The target is the MATH domain of rat meprin A subunit alpha.

Target sequence: GVWTIRNISQVLENTVKGDRLVSPRFYNSEGYGFGVTLYPNGRITSNSGYLGLAFHLYSGDNDVILEWPVENRQAIMTILDQEPDARNRMSLSLMFTTSKYQTSSAINGSVIWDRPTKVGVYDKDCDCFRSIDWGWGQAISHQMLMRRNFLKDDTLIIFVDF

Starting minibinder: MTDEETYEEAVKRRKAFKKFAKEVIKANPGAKELVEDVVIMVNEAVDNAEDFYYDLADDGEFGPSKSDRLANMLDWVEENEAYLNRIMEEA

In silico complex, binder last:
């Protein structure tokens, strides 16, 4: 999926650490719902001066026929360097692979990648459930973000593949 | 590789990278700005690896393990090395 965030300078100015933006729900070819969370000013105090970026599952219409918990699926989140010449792009990619052994104390030791209707929380914006976030409290520094063409036309572009 | 070995490899490659970048600029003065951007990206990756290695980012259970985070940063350094090699070859 592709998440386009316009007016990013205003977003950076108007948010503080811990504030987050949540992407729309995307679907992969298997039918799993997923998305990403952006922390424009980092997740916690030690992430000051960074963007944070995390992955989550969304509940979806195909969940009854899908396998749960999600096992051995790669997630790749990319902050796009919007250079016109693709050969000169210095995009940042962060990746991990889902496992049934990835649990969280925030959901009483449950597997993070189980059905979001079981281990997640309701999200009114999608009228669906969303898992807890899993990712990086710091992904790219604001200094680096301001270089290259990461913020072309005051727009940040995030790819997420799952 | 251990977490220490991964971090030390990133630092070692940054040092060699900076030496090579000077050679690329000397051979291709018109590419100076692009090469400097690549060096800055490598510095960013190594600075992140340092934060992860010493637990300064404090990401805890928020996501992937320290080992996975360090591996991602080393991969980033390696991608930028390939980038410099391409620039040198296109002179």
């Amino acid at each position: 999926g592709v998440w386009t965030i316009r007016n990013i300078s205003q977003v950076l100015e108007n948010t503080v650490k811990g504030d987050r933006l949540v992407s729309p729900r995307f679907y992969n070819s298997e039918g799993y719902g997923f998305g990403v969370t952006l922390y424009p000013n980092g997740r916690i105090t030690s992430n000051s001066g960074y963007l944070g970026l995390a992955f989550h599952l969304y509940s979806g219409d195909n969940d009854v026929i899908l396998e749960w918990p999600v096992e051995n699926r790669q997630a790749i989140m990319t902050i796009l360097d919007q250079e016109p010449d693709a050969r000169n792009r210095m995009s940042l990619s962060l990746m991990f692979t889902t496992s049934k052994y990835q649990t969280s104390s925030a959901i009483n030791g449950s597997v993070i990648w189980d059905r979001p209707t079981k281990v997640g929380v309701y999200d009114k914006d999608c009228d669906c459930f969303r898992s807890i976030d899993w990712g990086w409290g710091q992904a790219i520094s604001h200094q680096m973000l301001m270089r290259r063409n990461f913020l072309k036309d005051d727009t940040l572009i995030i790819f997420v593949d799952f | 590789m251990t977490d220490e070995e991964t971090y030390e490899e990133a630092v070692k490659r940054r040092k060699a990278f900076k030496k090579f970048a000077k050679e690329v600029i000397k051979a291709n003065p018109g590419a100076k700005e692009l090469v400097e951007d690549v060096v800055i990206m490598v510095n960013e990756a190594v600075d992140n690896a340092e934060d992860f290695y010493y637990d300064l980012a404090d990401d805890g259970e928020f996501g992937p393990s320290k080992s996975d985070r360090l591996a991602n940063m080393l991969d980033w350094v390696e991608e930028n090395e390939a980038y410099l090699n391409r620039i040198m070859e296109e002179a």

None of these binders was made or tested, so every structure and binding effect is a prediction.

## Candidate 1: D51L

The binder was altered by D51L in helix 2, and its predicted grip stayed about the same. Asp51 had hydrogen-bonded to the target's Gln138, which leucine only grazed. That bond appeared dispensable, but leucine offered no advantage, so the starting sequence remained the working design.

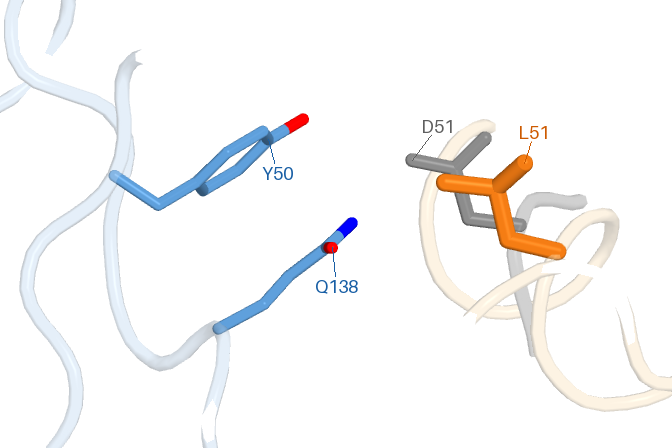
D51L beside target Tyr50 and Gln138, with the old side chain in gray, the new one in orange and target residues in blue. Only one of the repeated predictions is pictured each time, with dashes for its possible hydrogen bonds; a bond that most other predictions lack is treated as absent in the text.

## Candidate 2: V38L, D59S, P64I

The V38L, D59S and P64I variant showed far poorer predicted binding. In helix 2, Leu38 lost valine's contact with target Met90. In the binder's loop, Ser59 gave up a hydrogen bond to the backbone of target Gly137, while Ile64 touched the same residues as proline had. No single substitution could be blamed, and all were dropped.

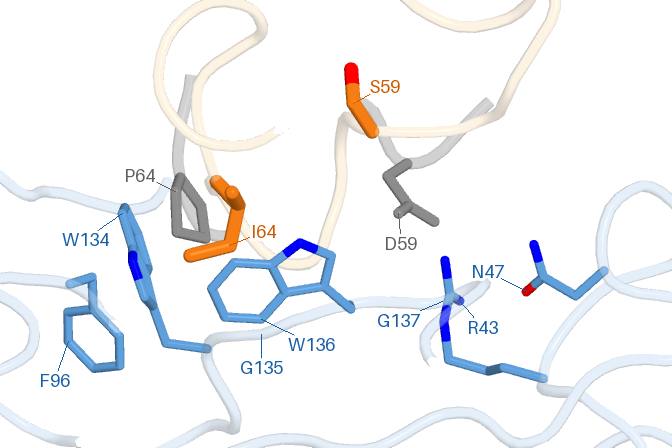
P64I and D59S with target Arg43, Phe96 and Trp134 through Gly137.

## Candidate 3: M41F, P64I

Together, M41F and P64I disfavored modelled binding and were discarded. Phe41 kept methionine's contacts with target Met90 and Met144 but traded Phe150 for Arg147 and Arg148, and the binder's Asp37 lost its salt bridge to that last arginine. Ile64 again kept proline's partners. A rigid ring may have fitted less well than flexible methionine, or the loop may have missed its proline.

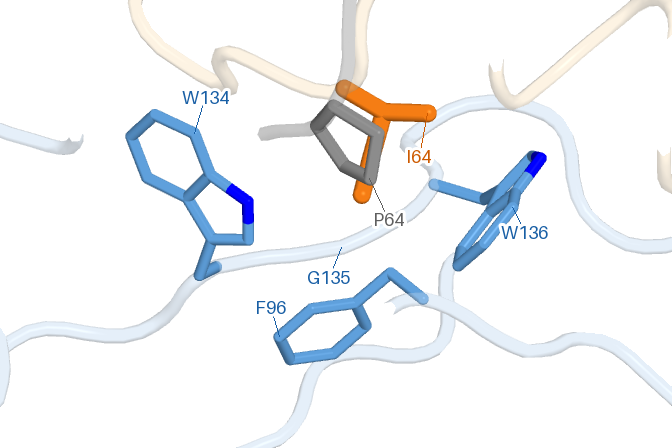
P64I against target Phe96, Trp134, Gly135 and Trp136.

## Candidate 4: R69L, W76Y, R86M

Helix 3 received R69L, W76Y and R86M, which loosened the predicted grip. The binder's two arginines had hydrogen-bonded to the target backbone at Gly135 and Arg87, and their nonpolar replacements simply rested against target Trp136 and Arg87. Tyr76 reached more widely than tryptophan, even bonding to the backbone of target Met90, but the set was not kept.

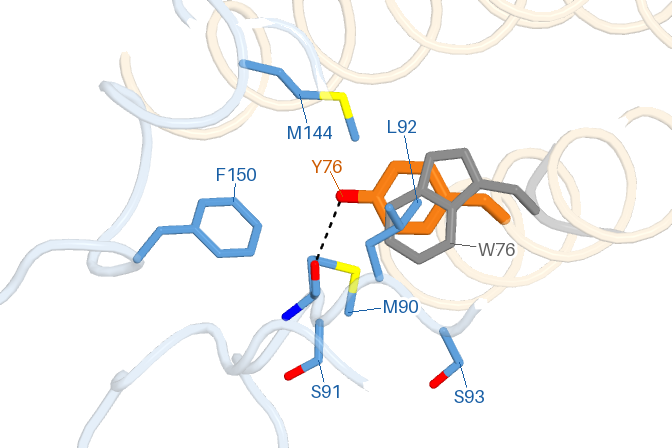
W76Y among target Met90, Ser91, Leu92 and Met144.

## Candidate 5: M41L, A57D, F62P

The variant carrying M41L, A57D and F62P was predicted to bind far more poorly and was set aside. It could not be placed reliably on the target. The binder's Phe62 had nestled among target Tyr39, Arg43, Ala54 and Trp136, with a backbone hydrogen bond to Gly135. Proline has neither an aromatic ring nor a backbone NH, making it a plausible, though unproven, cause.

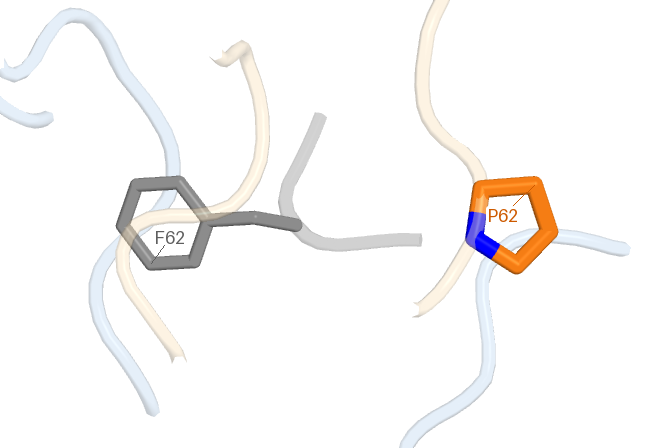
F62P, with the old binder laid onto the new pose and no target residue close enough to draw.

## Candidate 6: E33G, N72T, W76R

E33G, N72T and W76R favored predicted binding, and this became the working design. Thr72 exchanged asparagine's hydrogen bond to the backbone of target Met95 for packing against Trp136. Arg76 preserved tryptophan's contact with target Leu92 and added a bond to the Ser93 backbone. Binder position 33 made no lasting contact either way. The helix 3 changes offered the likelier explanation, although neither was isolated.

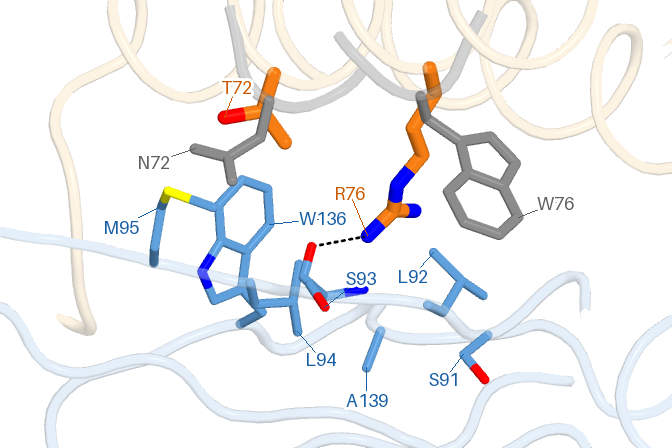
W76R and N72T near target Leu92, Ser93, Met95 and Trp136.

## Candidate 7: L56S

The binder's loop was altered by L56S, and the computed grip tightened slightly. Both leucine and serine only brushed target Ser46, so the contacts did not explain the gain. Ser56 was carried forward.

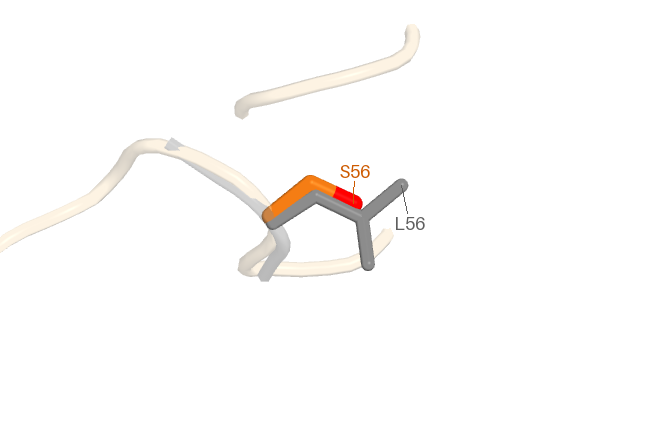
L56S, with no target residue near enough to show.

## Candidate 8: P64L

The P64L variant showed far poorer predicted binding and was rejected. Leucine lay against target Trp134, Gly135 and Trp136, just as proline had, but the binder's nearby Glu61 lost its hydrogen bond to target Ser105. Proline's ring restricts the backbone, so it probably held the loop in a useful shape that another hydrophobic residue could not maintain.

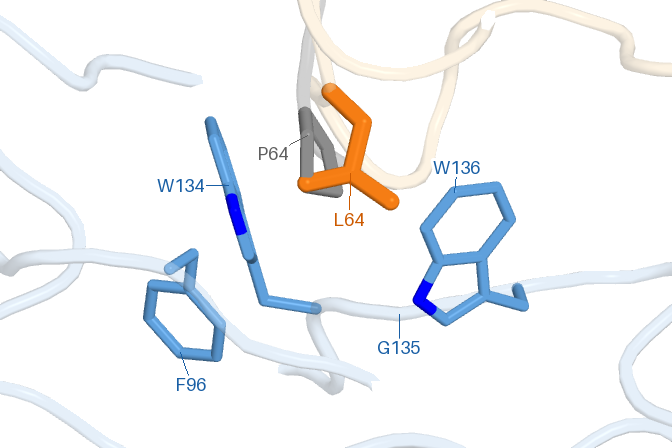
P64L beside target Phe96, Trp134, Gly135 and Trp136.

## Candidate 9: D68E

D68E in helix 3 slightly favored modelled binding and joined the working design. Neither acid made a stable contact with the target. Elsewhere, binder Glu44 gained packing against target Tyr50 and binder Arg86 lost packing against target Arg87, leaving no clear reason for the improvement.

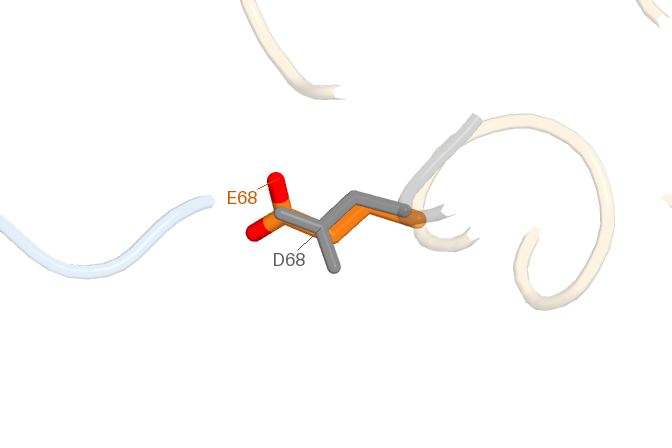
D68E, with no target residue within drawing distance.

## Candidate 10: D51N, Y83D

Introducing D51N and Y83D loosened the predicted grip, and neither was retained. Asn51 lost aspartate's hydrogen bond to target Gln138. Asp83 still touched target Met90 but lost tyrosine's packing and hydrogen bond at Asn88. Since D51L had been tolerated, the likelier problem was a short, charged side chain beside the target's nonpolar methionine.

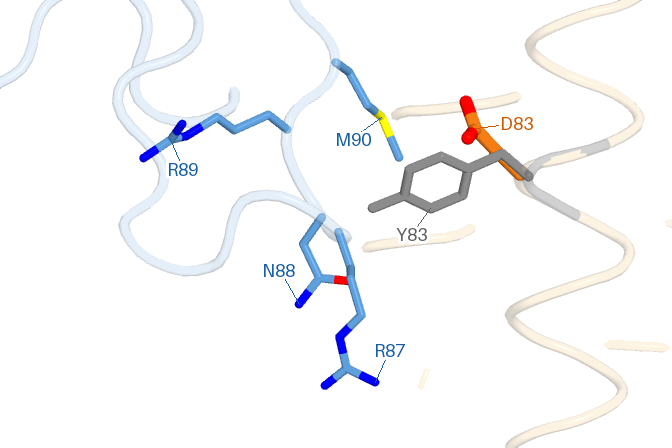
Y83D alongside target Arg87, Asn88, Arg89 and Met90.

## Candidate 11: D37K, F62Q, G63F

The D37K, F62Q and G63F variant showed far poorer computed binding and was abandoned. With no trustworthy pose, only the old contacts offered clues. Lys37 reversed a charge that had paired with target Arg147, Gln62 removed the loop's well-surrounded ring, and Phe63 added bulk where glycine had skimmed target Trp134 and Gly135. Any of these could have hurt.

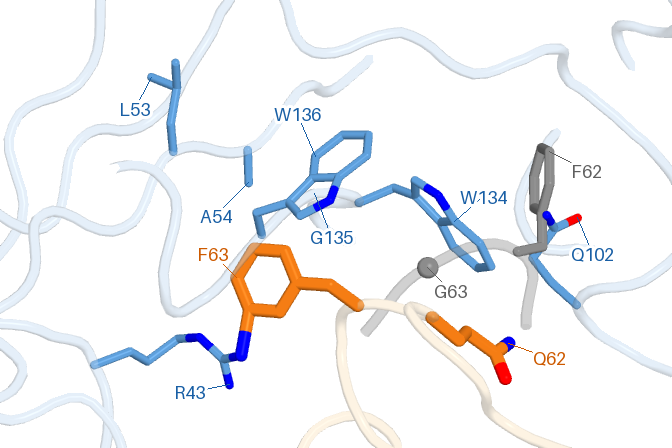
F62Q and G63F, with the old binder laid onto the new pose, near target Arg43, Ala54 and Trp134 through Trp136.

## Candidate 12: I40D, A57D, D59S

I40D, A57D and D59S had a roughly neutral influence on predicted binding, so the working design stood. Asp40 lost isoleucine's contact with target Met144 but formed a salt bridge to Arg147. Asp57 kept alanine's bonds to target Ser46 and Asn47, which ran through the binder's backbone. Ser59 surrendered a salt bridge to target Arg43 and a bond to Gly137. Gains and losses may have cancelled.

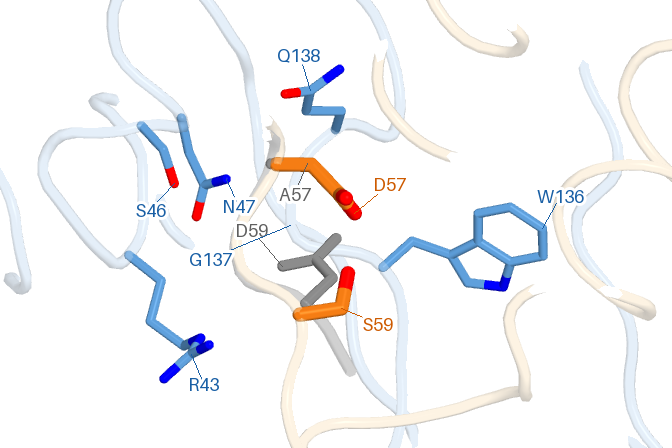
A57D and D59S near target Arg43, Ser46, Asn47, Gly137 and Gln138.

## Candidate 13: A57D, D59S, P64I

The binder was altered by A57D, D59S and P64I, and its modelled grip loosened sharply. Position 57 lost its bonds to target Ser46 and Asn47, and position 59 its salt bridge to target Arg43, while Ile64 kept proline's neighbors. The first two substitutions had just been tolerated alongside I40D, so suspicion fell on P64I. None was kept.

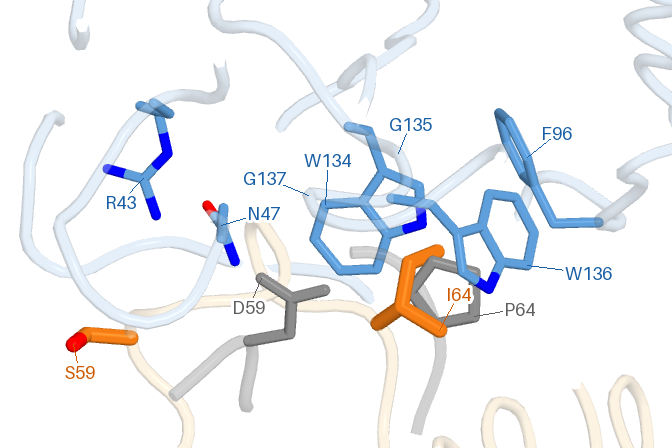
P64I and D59S among target Arg43, Asn47 and Trp134 through Gly137.

## Candidate 14: E44Y, R76W

The E44Y and R76W variant showed slightly better predicted binding and became the working design. Tyr44 kept glutamate's bond to the backbone of target Ser141, lost the one to its side chain, and leaned on target Met144 instead of Tyr50. The restored Trp76 retained arginine's contacts with target Leu92 and Ser93 and added Leu94. Both aromatics combine nonpolar packing with hydrogen bonding, which may suit this mixed surface.

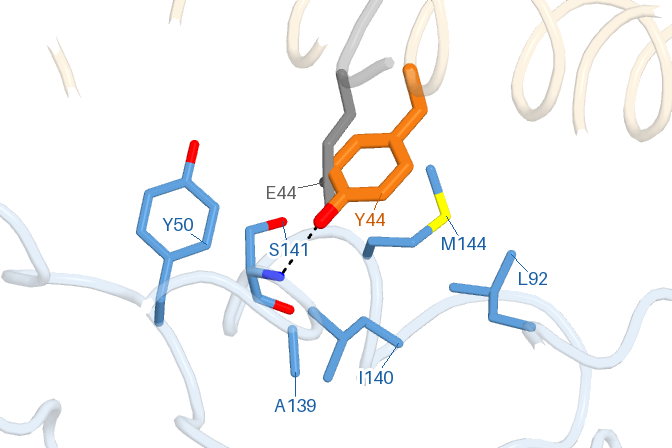
E44Y with target Tyr50, Ile140, Ser141 and Met144.

## Candidate 15: P64I, T72N

P64I with T72N strongly disfavored predicted binding, and the pair was dropped. No dependable bound arrangement emerged. The binder's Thr72 had been only lightly touching target Ser93, Leu94 and Trp136, and asparagine had been compatible with the starting interface, so losing Pro64 seemed the greater disturbance.

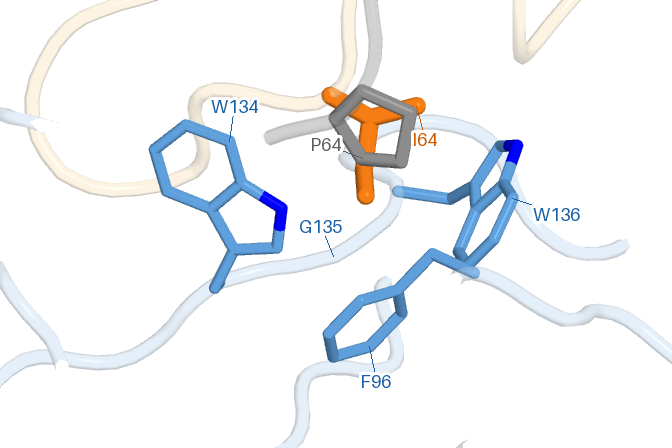
P64I shown with target Phe96 and Trp134 through Trp136.

## Candidate 16: F52H, E61T, R86Y

With F52H, E61T and R86Y, the binder's computed grip became much looser. His52 lost phenylalanine's contact with target Gln138, and the shorter Thr61 lost glutamate's hydrogen bonds to target Ser105. Tyr86 removed a positive charge from beside target Arg87 but forfeited bonds to that residue's backbone and to Asn88. The damage may have been cumulative, and the working design was unchanged.

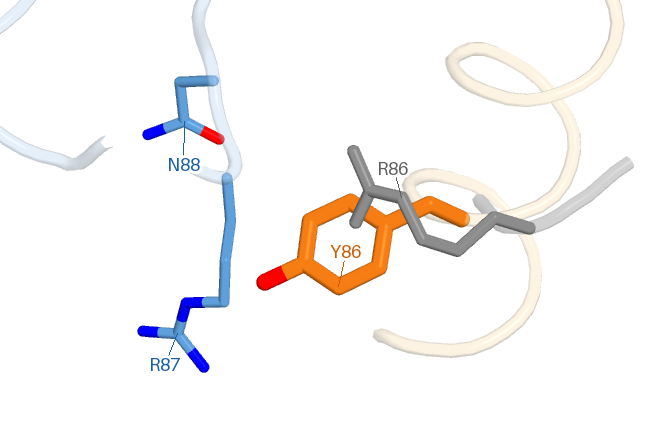
R86Y next to target Arg87 and Asn88.

## Candidate 17: I40D, N48Q, Y83I

The I40D, N48Q and Y83I variant showed essentially unchanged predicted binding and was not adopted. Asp40 again traded contact with target Met144 for a salt bridge to Arg147. The longer Gln48 bonded to target Tyr50 as well as Gln138. Ile83 lost tyrosine's bond to the backbone of target Arg89 but stayed against Met90, suggesting that nonpolar packing might suffice there.

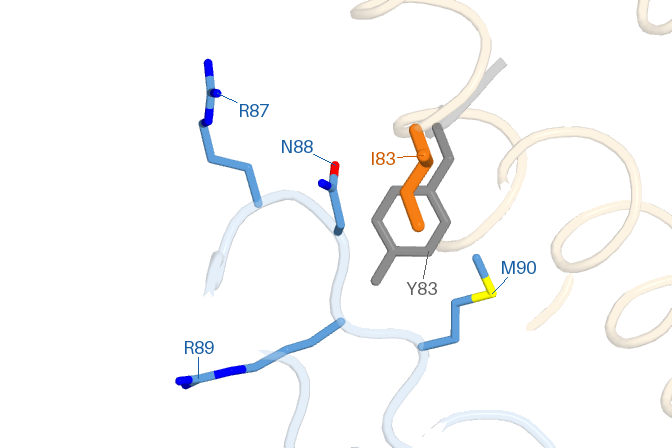
Y83I beside target Arg87 through Met90.

## Candidate 18: D58E, E61Q, P64R

D58E, E61Q and P64R within the binder's loop heavily disfavored modelled binding and were discarded. The complex was too uncertain to read new contacts from. Asp58 had hardly met the target, whereas Glu61 had bonded to target Ser105 and Pro64 had sat against target Trp134 through Trp136. Replacing compact proline with long, charged arginine was the most drastic change and a reasonable suspect.

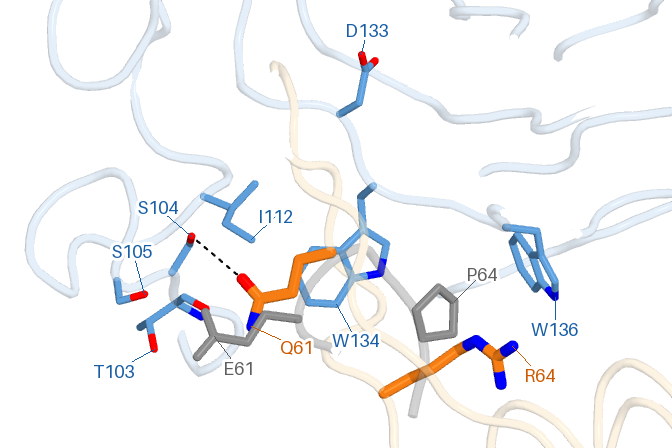
E61Q and P64R near target Ser104, Ser105, Trp134 and Trp136.

## Candidate 19: P64I

The binder was altered by P64I alone, and its predicted grip loosened greatly. Isoleucine kept proline's contacts with target Trp134, Gly135 and Trp136 and even added Phe96, while helix 2 contacts shifted. As with leucine, local packing did not account for the loss, supporting the inference that proline mattered for loop shape. Pro64 stayed.

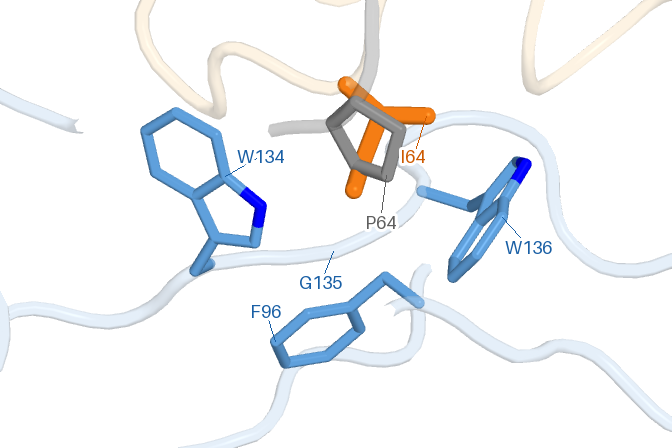
P64I facing target Phe96, Trp134, Gly135 and Trp136.

## What the target wants

The best design was candidate 14, predicted to bind far better than the start. It carried E33G, E44Y, L56S, D68E and N72T, with position 76 back at tryptophan.

Final sequence: MTDEETYEEAVKRRKAFKKFAKEVIKANPGAKGLVEDVVIMVNYAVDNAEDFYYDSADDGEFGPSKSERLATMLDWVEENEAYLNRIMEEA

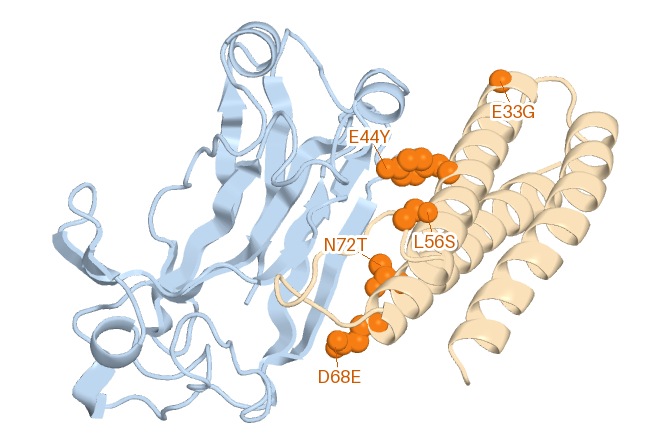
The final complex, with the target in pale blue, the binder in pale orange and side chains that differ from the start as orange spheres.

Above all, the predictions favor proline at binder position 64, against target Trp134 through Trp136. Every candidate that replaced it fared worse, even when its local contacts survived. They also favor keeping aromatic Phe62 and small Gly63 in that loop, with Glu61 reaching target Ser105, although these were changed only in combinations.

Along helix 2, the favored pattern is acidic Asp37 near target Arg147 and Arg148, flexible, nonpolar Met41 against target Met90 and Met144, and Tyr44 at target Ser141. Along helix 3, it is a large side chain at 76, tryptophan or arginine, that covers target Leu92 and bonds to the Ser93 backbone. Tyrosine or isoleucine at binder position 83 meets target Met90, and binder Arg86 supplies hydrogen bonds nearby. Binder positions 40, 48 and 51 appear more forgiving.

The predictions argue against replacing the loop's proline and, less firmly, against removing the ring at binder position 62, reversing the charge at 37 or putting an acid at 83.